Client: Which surface of YhbY, a ribosome assembly RNA-binding protein from Gammaproteobacteria, does my nanobody cover?

Target: MLSNPQVRHLRSLAHHLDAMLQTGDKGLTEAVQKEISIALSAHELIKVKLNAERDERAAMTDEIVAWQQCELVQSIGKTIVLYKHNSKAPKITLPKA

Starting nanobody: QVKLEESGGGLVQAGGSLRLSCAASGSTISDYLMGWFRQAPGKEREFVADIFGLSGNTYYADSVKGRFTIYRDNYKNTVYLQMNSLKPEDTAVYYCNAVSYDDGEQYWGQGTQVTVSS

Co-folded model of the target and the binder:
Amino acid sequence: MLSNPQVRHLRSLAHHLDAMLQTGDKGLTEAVQKEISIALSAHELIKVKLNAERDERAAMTDEIVAWQQCELVQSIGKTIVLYKHNSKAPKITLPKA
Amino acid sequence: QVKLEESGGGLVQAGGSLRLSCAASGSTISDYLMGWFRQAPGKEREFVADIFGLSGNTYYADSVKGRFTIYRDNYKNTVYLQMNSLKPEDTAVYYCNAVSYDDGEQYWGQGTQVTVSS
């Protein structure tokens, strides 16, 4: 679980990121989940656009976090920011908890 | 296992263009997150761009947005990096990278030198 300073640091880094991925016409598919997984492995911190309405976006967000076992850093509009540490190839140094 | 071979590097004047190629063999590039990294002397290797094998979506480092374009030709099993409006700070060895959707293993090419003179 991320500490408040760690979350603030990740939000600062994410502020200028473009969405790396988005859901398509078929919504949150296994293919989308696989691409989120490899994106988290490669970048640790990613922004994903959920092309759906509020209730469906909340459900998608829960499903993504459960599948990926990642941290939800932020949710703004249709965009979520996800973080997952990759101990084999770390990209981001977090402040101490 | 995928094997990656970069080509297309060279010497170019600032403002010029180059296209890098990364020919893959042993596996199809659509099974990988394919990308480009670069390393300037005395600096750490940094991300440049990647392209997702399943969707074809692309993503760029801020420093190259609007100037570089990553794309692929699945028929030739090759990923390209079109580099426009080159600057001296783009001088580096450029490495092709592949990350397997199957197991997350990473593969690297040997690199190709890009030198941008002012």

Consultant: It covers a helical face including the target's E35, I38, A39 and H43, plus the loop holding D18, M20 and L21. Numbering runs sequentially along each chain, with no antibody scheme. Every structure and binding outcome here is computed, not measured.

Client: Then the starting nanobody is the current lead. Its CDR3 residue D102 has no lasting target contact. Can the D102E variant out-bind it?

Consultant: No, it is predicted to tie. The longer acid finds no partner either.

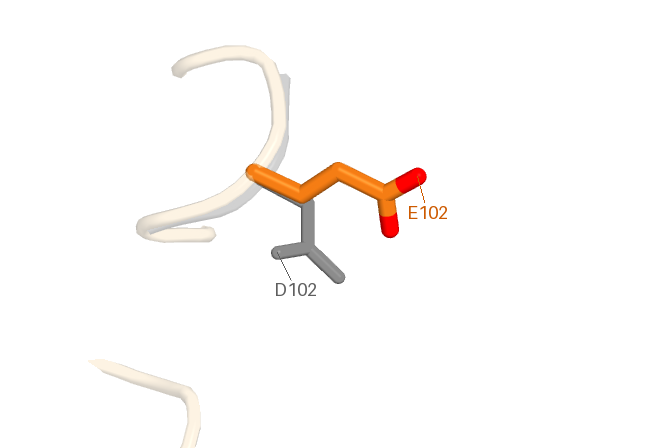
D102E, with no target residue near enough to draw; close-ups show old side chains gray, new ones orange and target residues blue. Throughout, dashed lines are the polar contacts of just the one model drawn; the discussion ignores those that don't recur across predictions.

Client: F52 in CDR2 nestles among the target's M20, L21, E35, I38 and A39. Is F52D worth pursuing?

Consultant: No, predicted binding is far worse, and the nanobody has no reliable placement. Aspartate probably cannot replace a ring in that largely hydrophobic patch, and it brings negative charge near the target's E35.

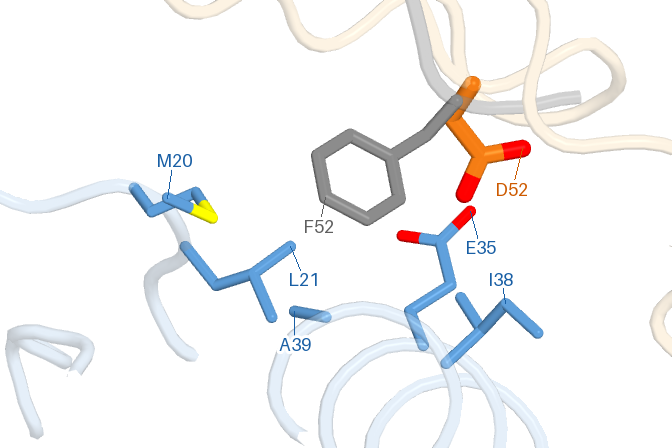
F52D laid onto the earlier pose, with target M20, L21, E35, I38 and A39.

Client: N57 in CDR2 grazes the target's M20 and L21, and S100 in CDR3 grazes its I38. How does N57S/S100A affect the bound state?

Consultant: Its predicted stability is about the same. S57 makes no steady contact and A100 still skims I38. A salt bridge appears between the binder's E105 and the target's K88, without evident benefit.

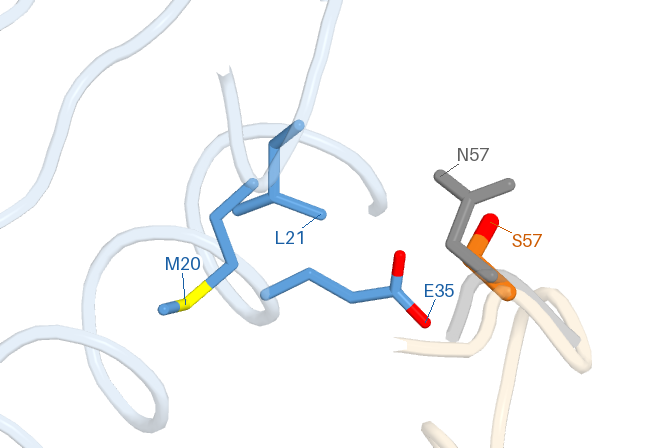
N57S, with target M20, L21 and E35.

Client: Q106 in CDR3 just reaches the target's A89. Can Q106F beat the current lead?

Consultant: Yes, in the prediction it can, and it becomes the current lead. The ring rests against the target's A42 and A89, probably covering their methyl groups better than glutamine does. The binder's L54 also gains the target's K34, and the bridge from E105 to K88 forms again.

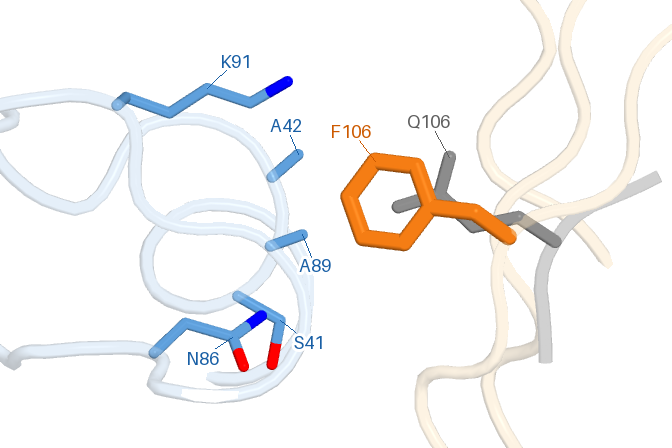
Q106F, with target S41, A42, N86, A89 and K91.

Client: Is S100A alone worth pursuing, given serine's faint contact with the target's I38?

Consultant: Not for binding, which is predicted to be essentially unchanged. Alanine brushes I38 just as lightly, so the hydroxyl seems dispensable.

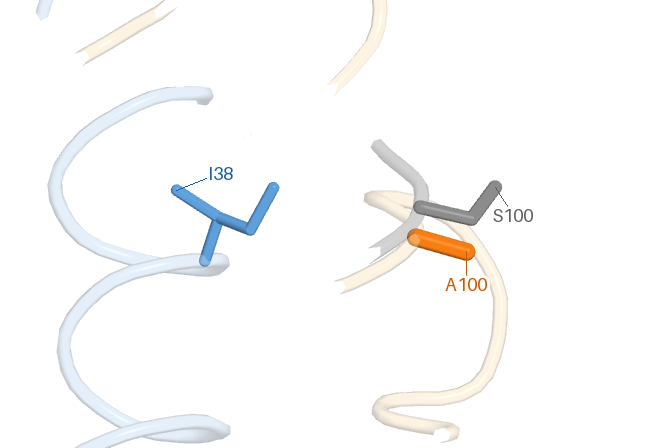
S100A, with target I38.

Client: G53 in CDR2 skims the target's E35. Y101 in CDR3 lies against K34, E35 and I38 and hydrogen-bonds to E35. What is the impact of G53K/Y101Q?

Consultant: The modelled bound state is greatly destabilised. Q101 keeps only I38, K53 merely grazes E35, and the binder's L54 trades the target's K34 for A31. Losing tyrosine's broad ring and hydrogen bond is a plausible cause, but replacing glycine could also strain CDR2.

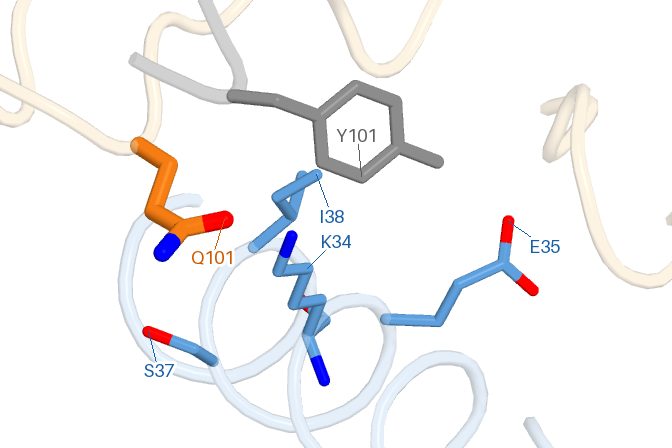
Y101Q, with target K34, E35, S37 and I38.

Client: D50 in CDR2 hydrogen-bonds to the target's H43. Can D50W/Y101M, which also replaces that tyrosine on the helix, out-bind the current lead?

Consultant: No, it falls far short in the prediction, with no dependable docking arrangement. Tryptophan may crowd H43, and methionine lacks tyrosine's hydroxyl for E35. Either swap could be responsible.

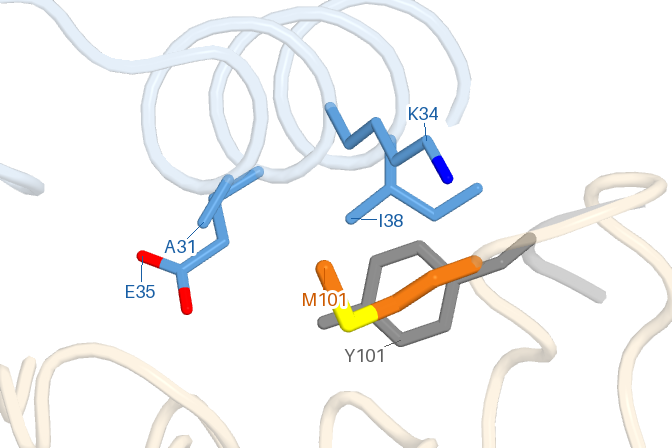
Y101M, with target A31, K34, E35 and I38.

Client: S100 brushes the target's I38, while F106 covers its A42 and A89. Is S100L/F106W worth pursuing?

Consultant: No, it is expected to bind worse. Both larger residues keep the same partners, while the binder's L54 shifts from the target's K34 to A31. Extra bulk may fit less well, but the contacts don't explain the loss or single out a swap.

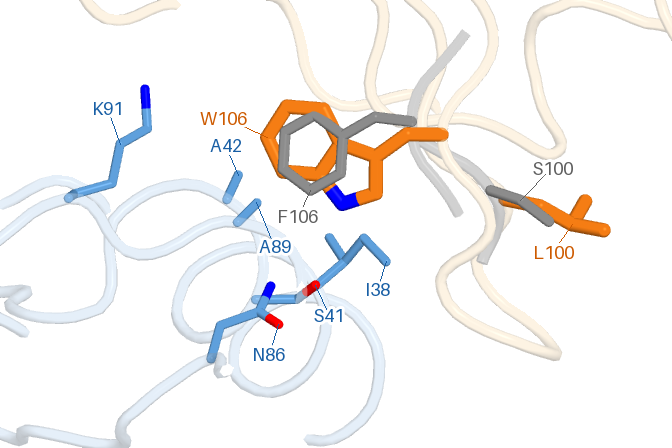
F106W and S100L, with target I38, S41, A42, N86, A89 and K91.

Client: L33 in CDR1 leans on the target's I38. What does L33S do to the bound state?

Consultant: It is predicted to destabilise it severely, leaving the nanobody's position uncertain. Small, polar serine probably leaves a gap against I38, and may also support the neighbouring binder loops less well. A residue with a short contact list can still matter greatly.

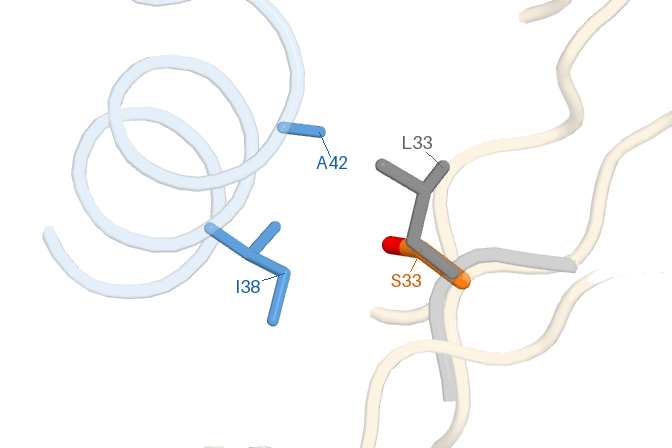
L33S laid onto the earlier pose, with target I38 and A42.

Client: With D50 bonded to the target's H43 and S100 at the edge of its I38, can D50H/S100D overtake the current lead?

Consultant: No, its predicted binding is weaker. H50 keeps a hydrogen bond to H43 and presses against both H43 and M20, while D100 hardly meets I38. However, the binder's Y101 loses its hydrogen bond to the target's E35. That may outweigh the added packing, and either swap could cause it.

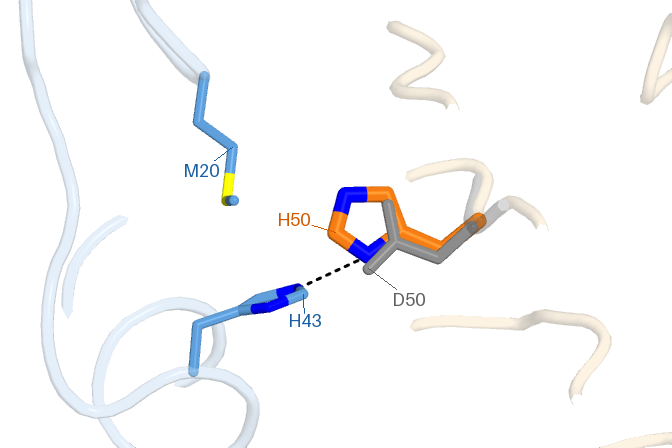
D50H, with target M20 and H43.

Client: D102 still has no target partner. Is D102E worth pursuing now that F106 is present?

Consultant: Not for binding; the prediction hardly moves. Glutamate keeps the charge and still engages nothing.

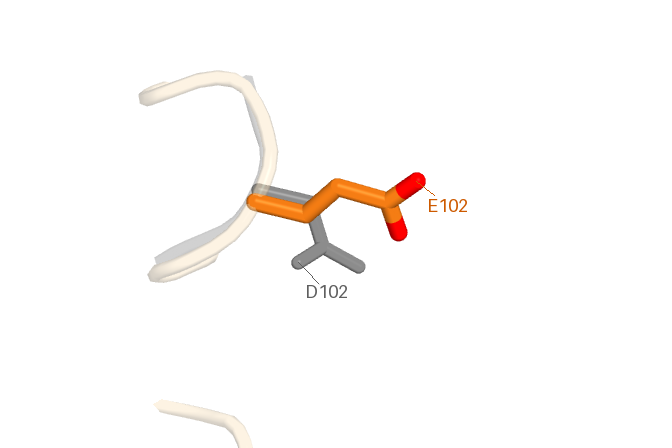
D102E, with no target residue within drawing range.

Client: How would you characterise F106Y, at the ring covering the target's A42 and A89?

Consultant: The computed bound state is destabilised. Tyrosine hydrogen-bonds to the backbone of the target's S41 but gives up both alanines. Satisfying the hydroxyl probably draws the ring off its hydrophobic seat, so a new hydrogen bond can be a poor trade.

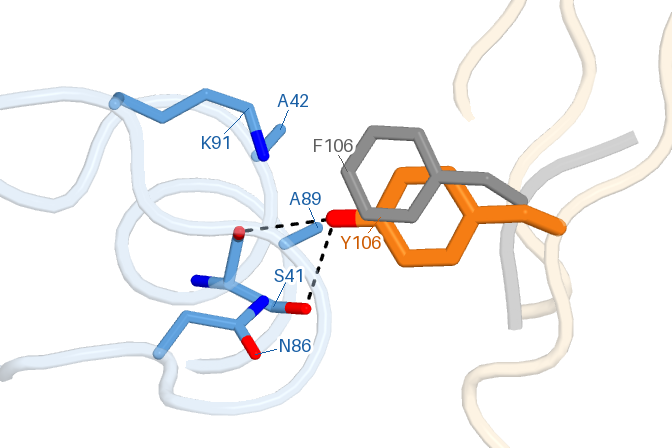
F106Y, with target S41, A42, N86, A89 and K91.

Client: In the current lead, neither N57 in CDR2 nor G104 in CDR3 holds a steady contact. Can N57Q/G104K out-bind it?

Consultant: Yes, it is predicted to, and both swaps join F106 in the current lead. Q57 meets the target's L21 and hydrogen-bonds to the Q22 backbone. K104 lies along the target's S37, I38 and S41 and hydrogen-bonds to S37, while the binder's L54 adds A31. Lysine's hydrocarbon stem and polar tip plausibly suit that mixed surface, though this variant cannot divide the credit.

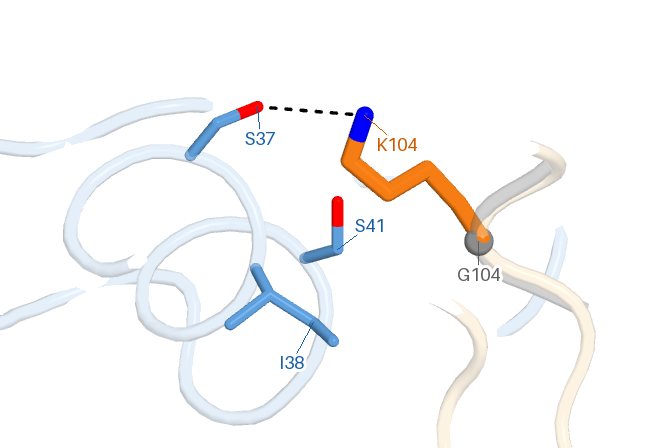
G104K, with target S37, I38 and S41.

Client: Q57 now engages the target's L21 and Q22, and S100 still grazes its I38. Is Q57S/S100A worth pursuing?

Consultant: Not for binding, which is modelled as about equal. S57 drops those contacts and A100 stays peripheral. Glutamine therefore looks dispensable, pointing to K104 as the likelier source of the preceding gain.

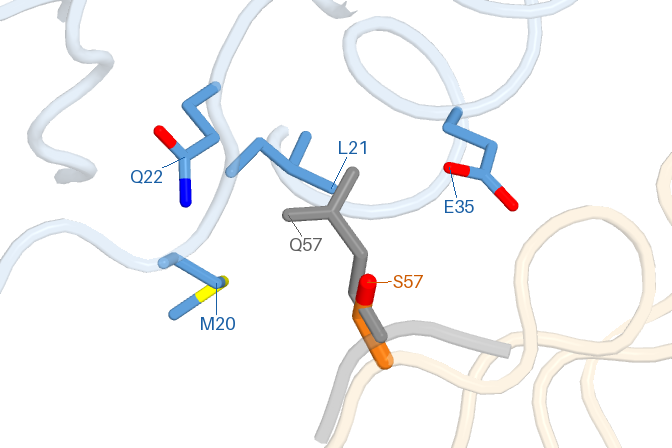
Q57S, with target M20, L21, Q22 and E35.

Client: What is the impact of Q57W, at that same glutamine beside the target's L21 and Q22 backbone?

Consultant: The bound state is predicted to be less stable. Tryptophan lies against L21 and Q22 without the hydrogen bond. Since serine also lacks that bond at no apparent cost, awkward bulk is the likelier explanation.

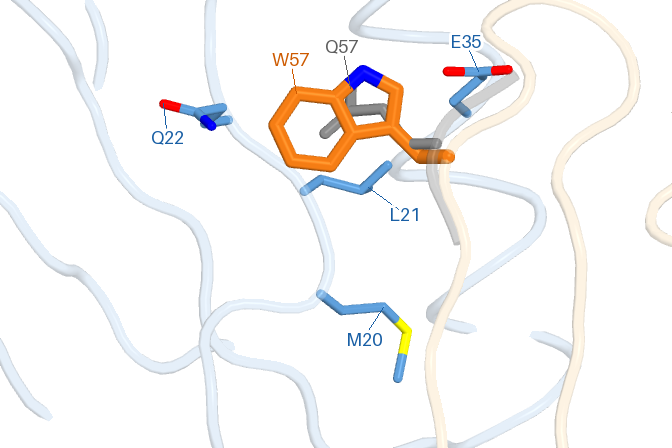
Q57W, with target M20, L21, Q22 and E35.

Client: K104 spans the target's S37, I38 and S41, and F106 covers its A42 and A89. Can K104G/F106Y beat the current lead?

Consultant: No, it falls short in the prediction. G104 only brushes I38, and Y106 leaves the alanines for a hydrogen bond to the target's K91. Both losses may matter, but F106Y is already unfavourable alone, so lysine's share remains unclear.

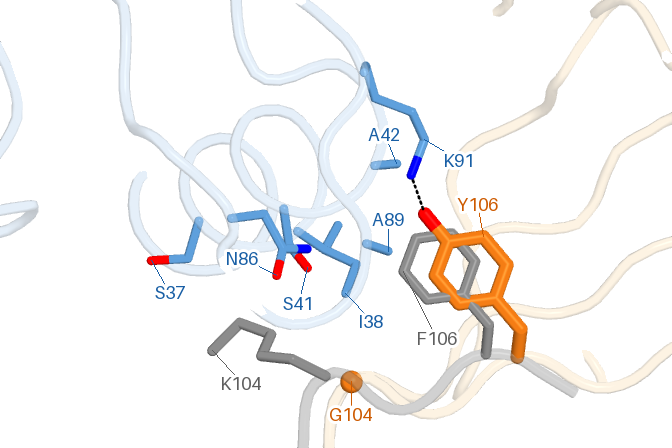
F106Y and K104G, with target S37, I38, S41, A42, N86, A89 and K91.

Client: D102 remains out of contact with K104 nearby in CDR3. Is D102E worth pursuing in this setting?

Consultant: Not for binding; it is expected to stay level. E102 again forms no lasting contact.

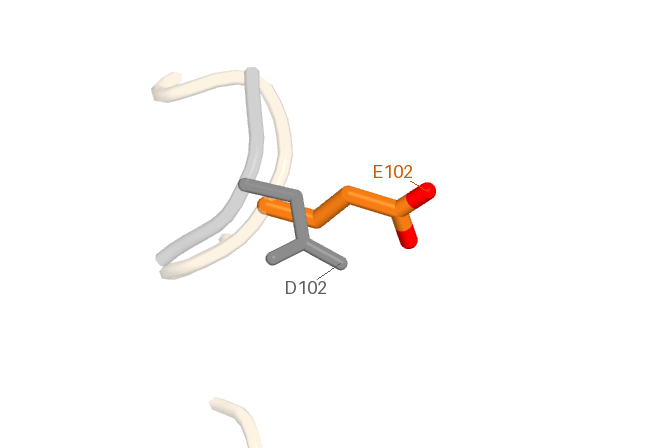
D102E, with no target residue close enough to show.

Client: How does S100A/D102E affect the bound state, combining the serine that skims the target's I38 with the unengaged aspartate?

Consultant: The modelled bound state is practically unaltered. A100 grazes I38 and E102 stays free, so these mild swaps seem as neutral together as apart.

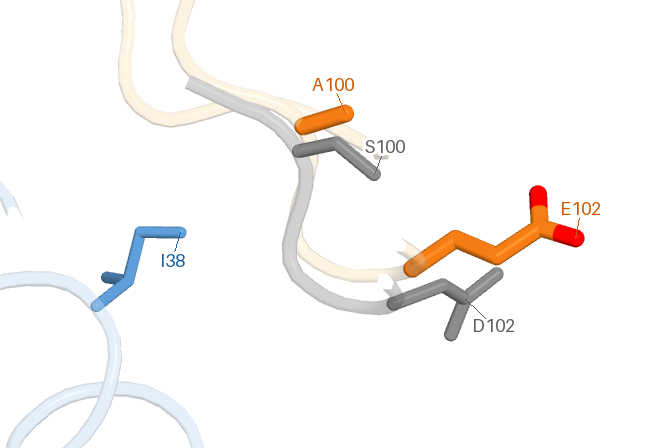
S100A and D102E, with target I38.

Client: Can Q57S/D102E out-bind the current lead, given Q57's hold on the target's L21 and Q22 and D102's lack of partners?

Consultant: No, the prediction is roughly a tie. Neither new residue makes steady contact. The binder's L54 also loses the target's A31 and its backbone hydrogen bond to E35, suggesting some slack at this edge.

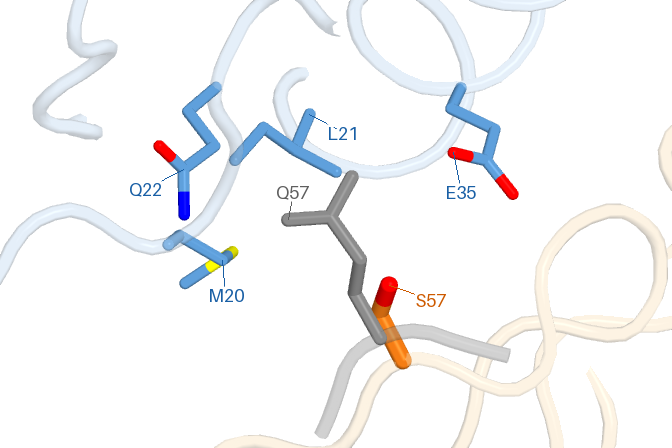
Q57S, with target M20, L21, Q22 and E35.

Client: Which design comes out best overall?

Consultant: The one carrying N57Q/G104K/Q106F. It is predicted to bind far better than the starting nanobody, with a confidently modelled interface.

Final nanobody: QVKLEESGGGLVQAGGSLRLSCAASGSTISDYLMGWFRQAPGKEREFVADIFGLSGQTYYADSVKGRFTIYRDNYKNTVYLQMNSLKPEDTAVYYCNAVSYDDKEFYWGQGTQVTVSS

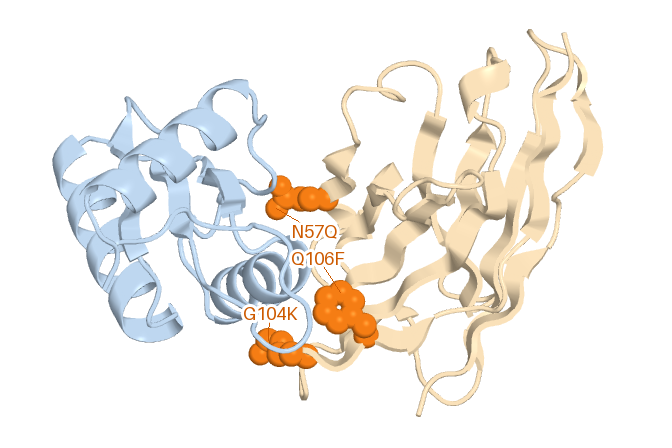
The final complex, with the target pale blue, the binder pale orange and side chains that differ from the start as orange spheres.

Client: So what does this target want from a binder?

Consultant: The predictions favor hydrophobic cover around the target's I38: leucine at binder position 33 and phenylalanine at 52, which also reaches M20 and L21. They favor phenylalanine at 106 over the target's A42 and A89, and probably lysine at 104 along its S37 and S41.

They also support keeping the binder's Y101 on the target's E35 and its D50 on H43, although both are changed only in paired swaps. The binder's F47, L54, S55, Y59 and V99 line the interface too, and its K65 and E105 pair with the target's D18 and K88, but none is tested by a swap.

Mild changes at binder positions 57, 100 and 102 make little predicted difference. The predictions argue against the small polar swaps at 33 and 52, tryptophan at 57, and tyrosine at 106, where gaining a hydrogen bond comes with losing hydrophobic contact.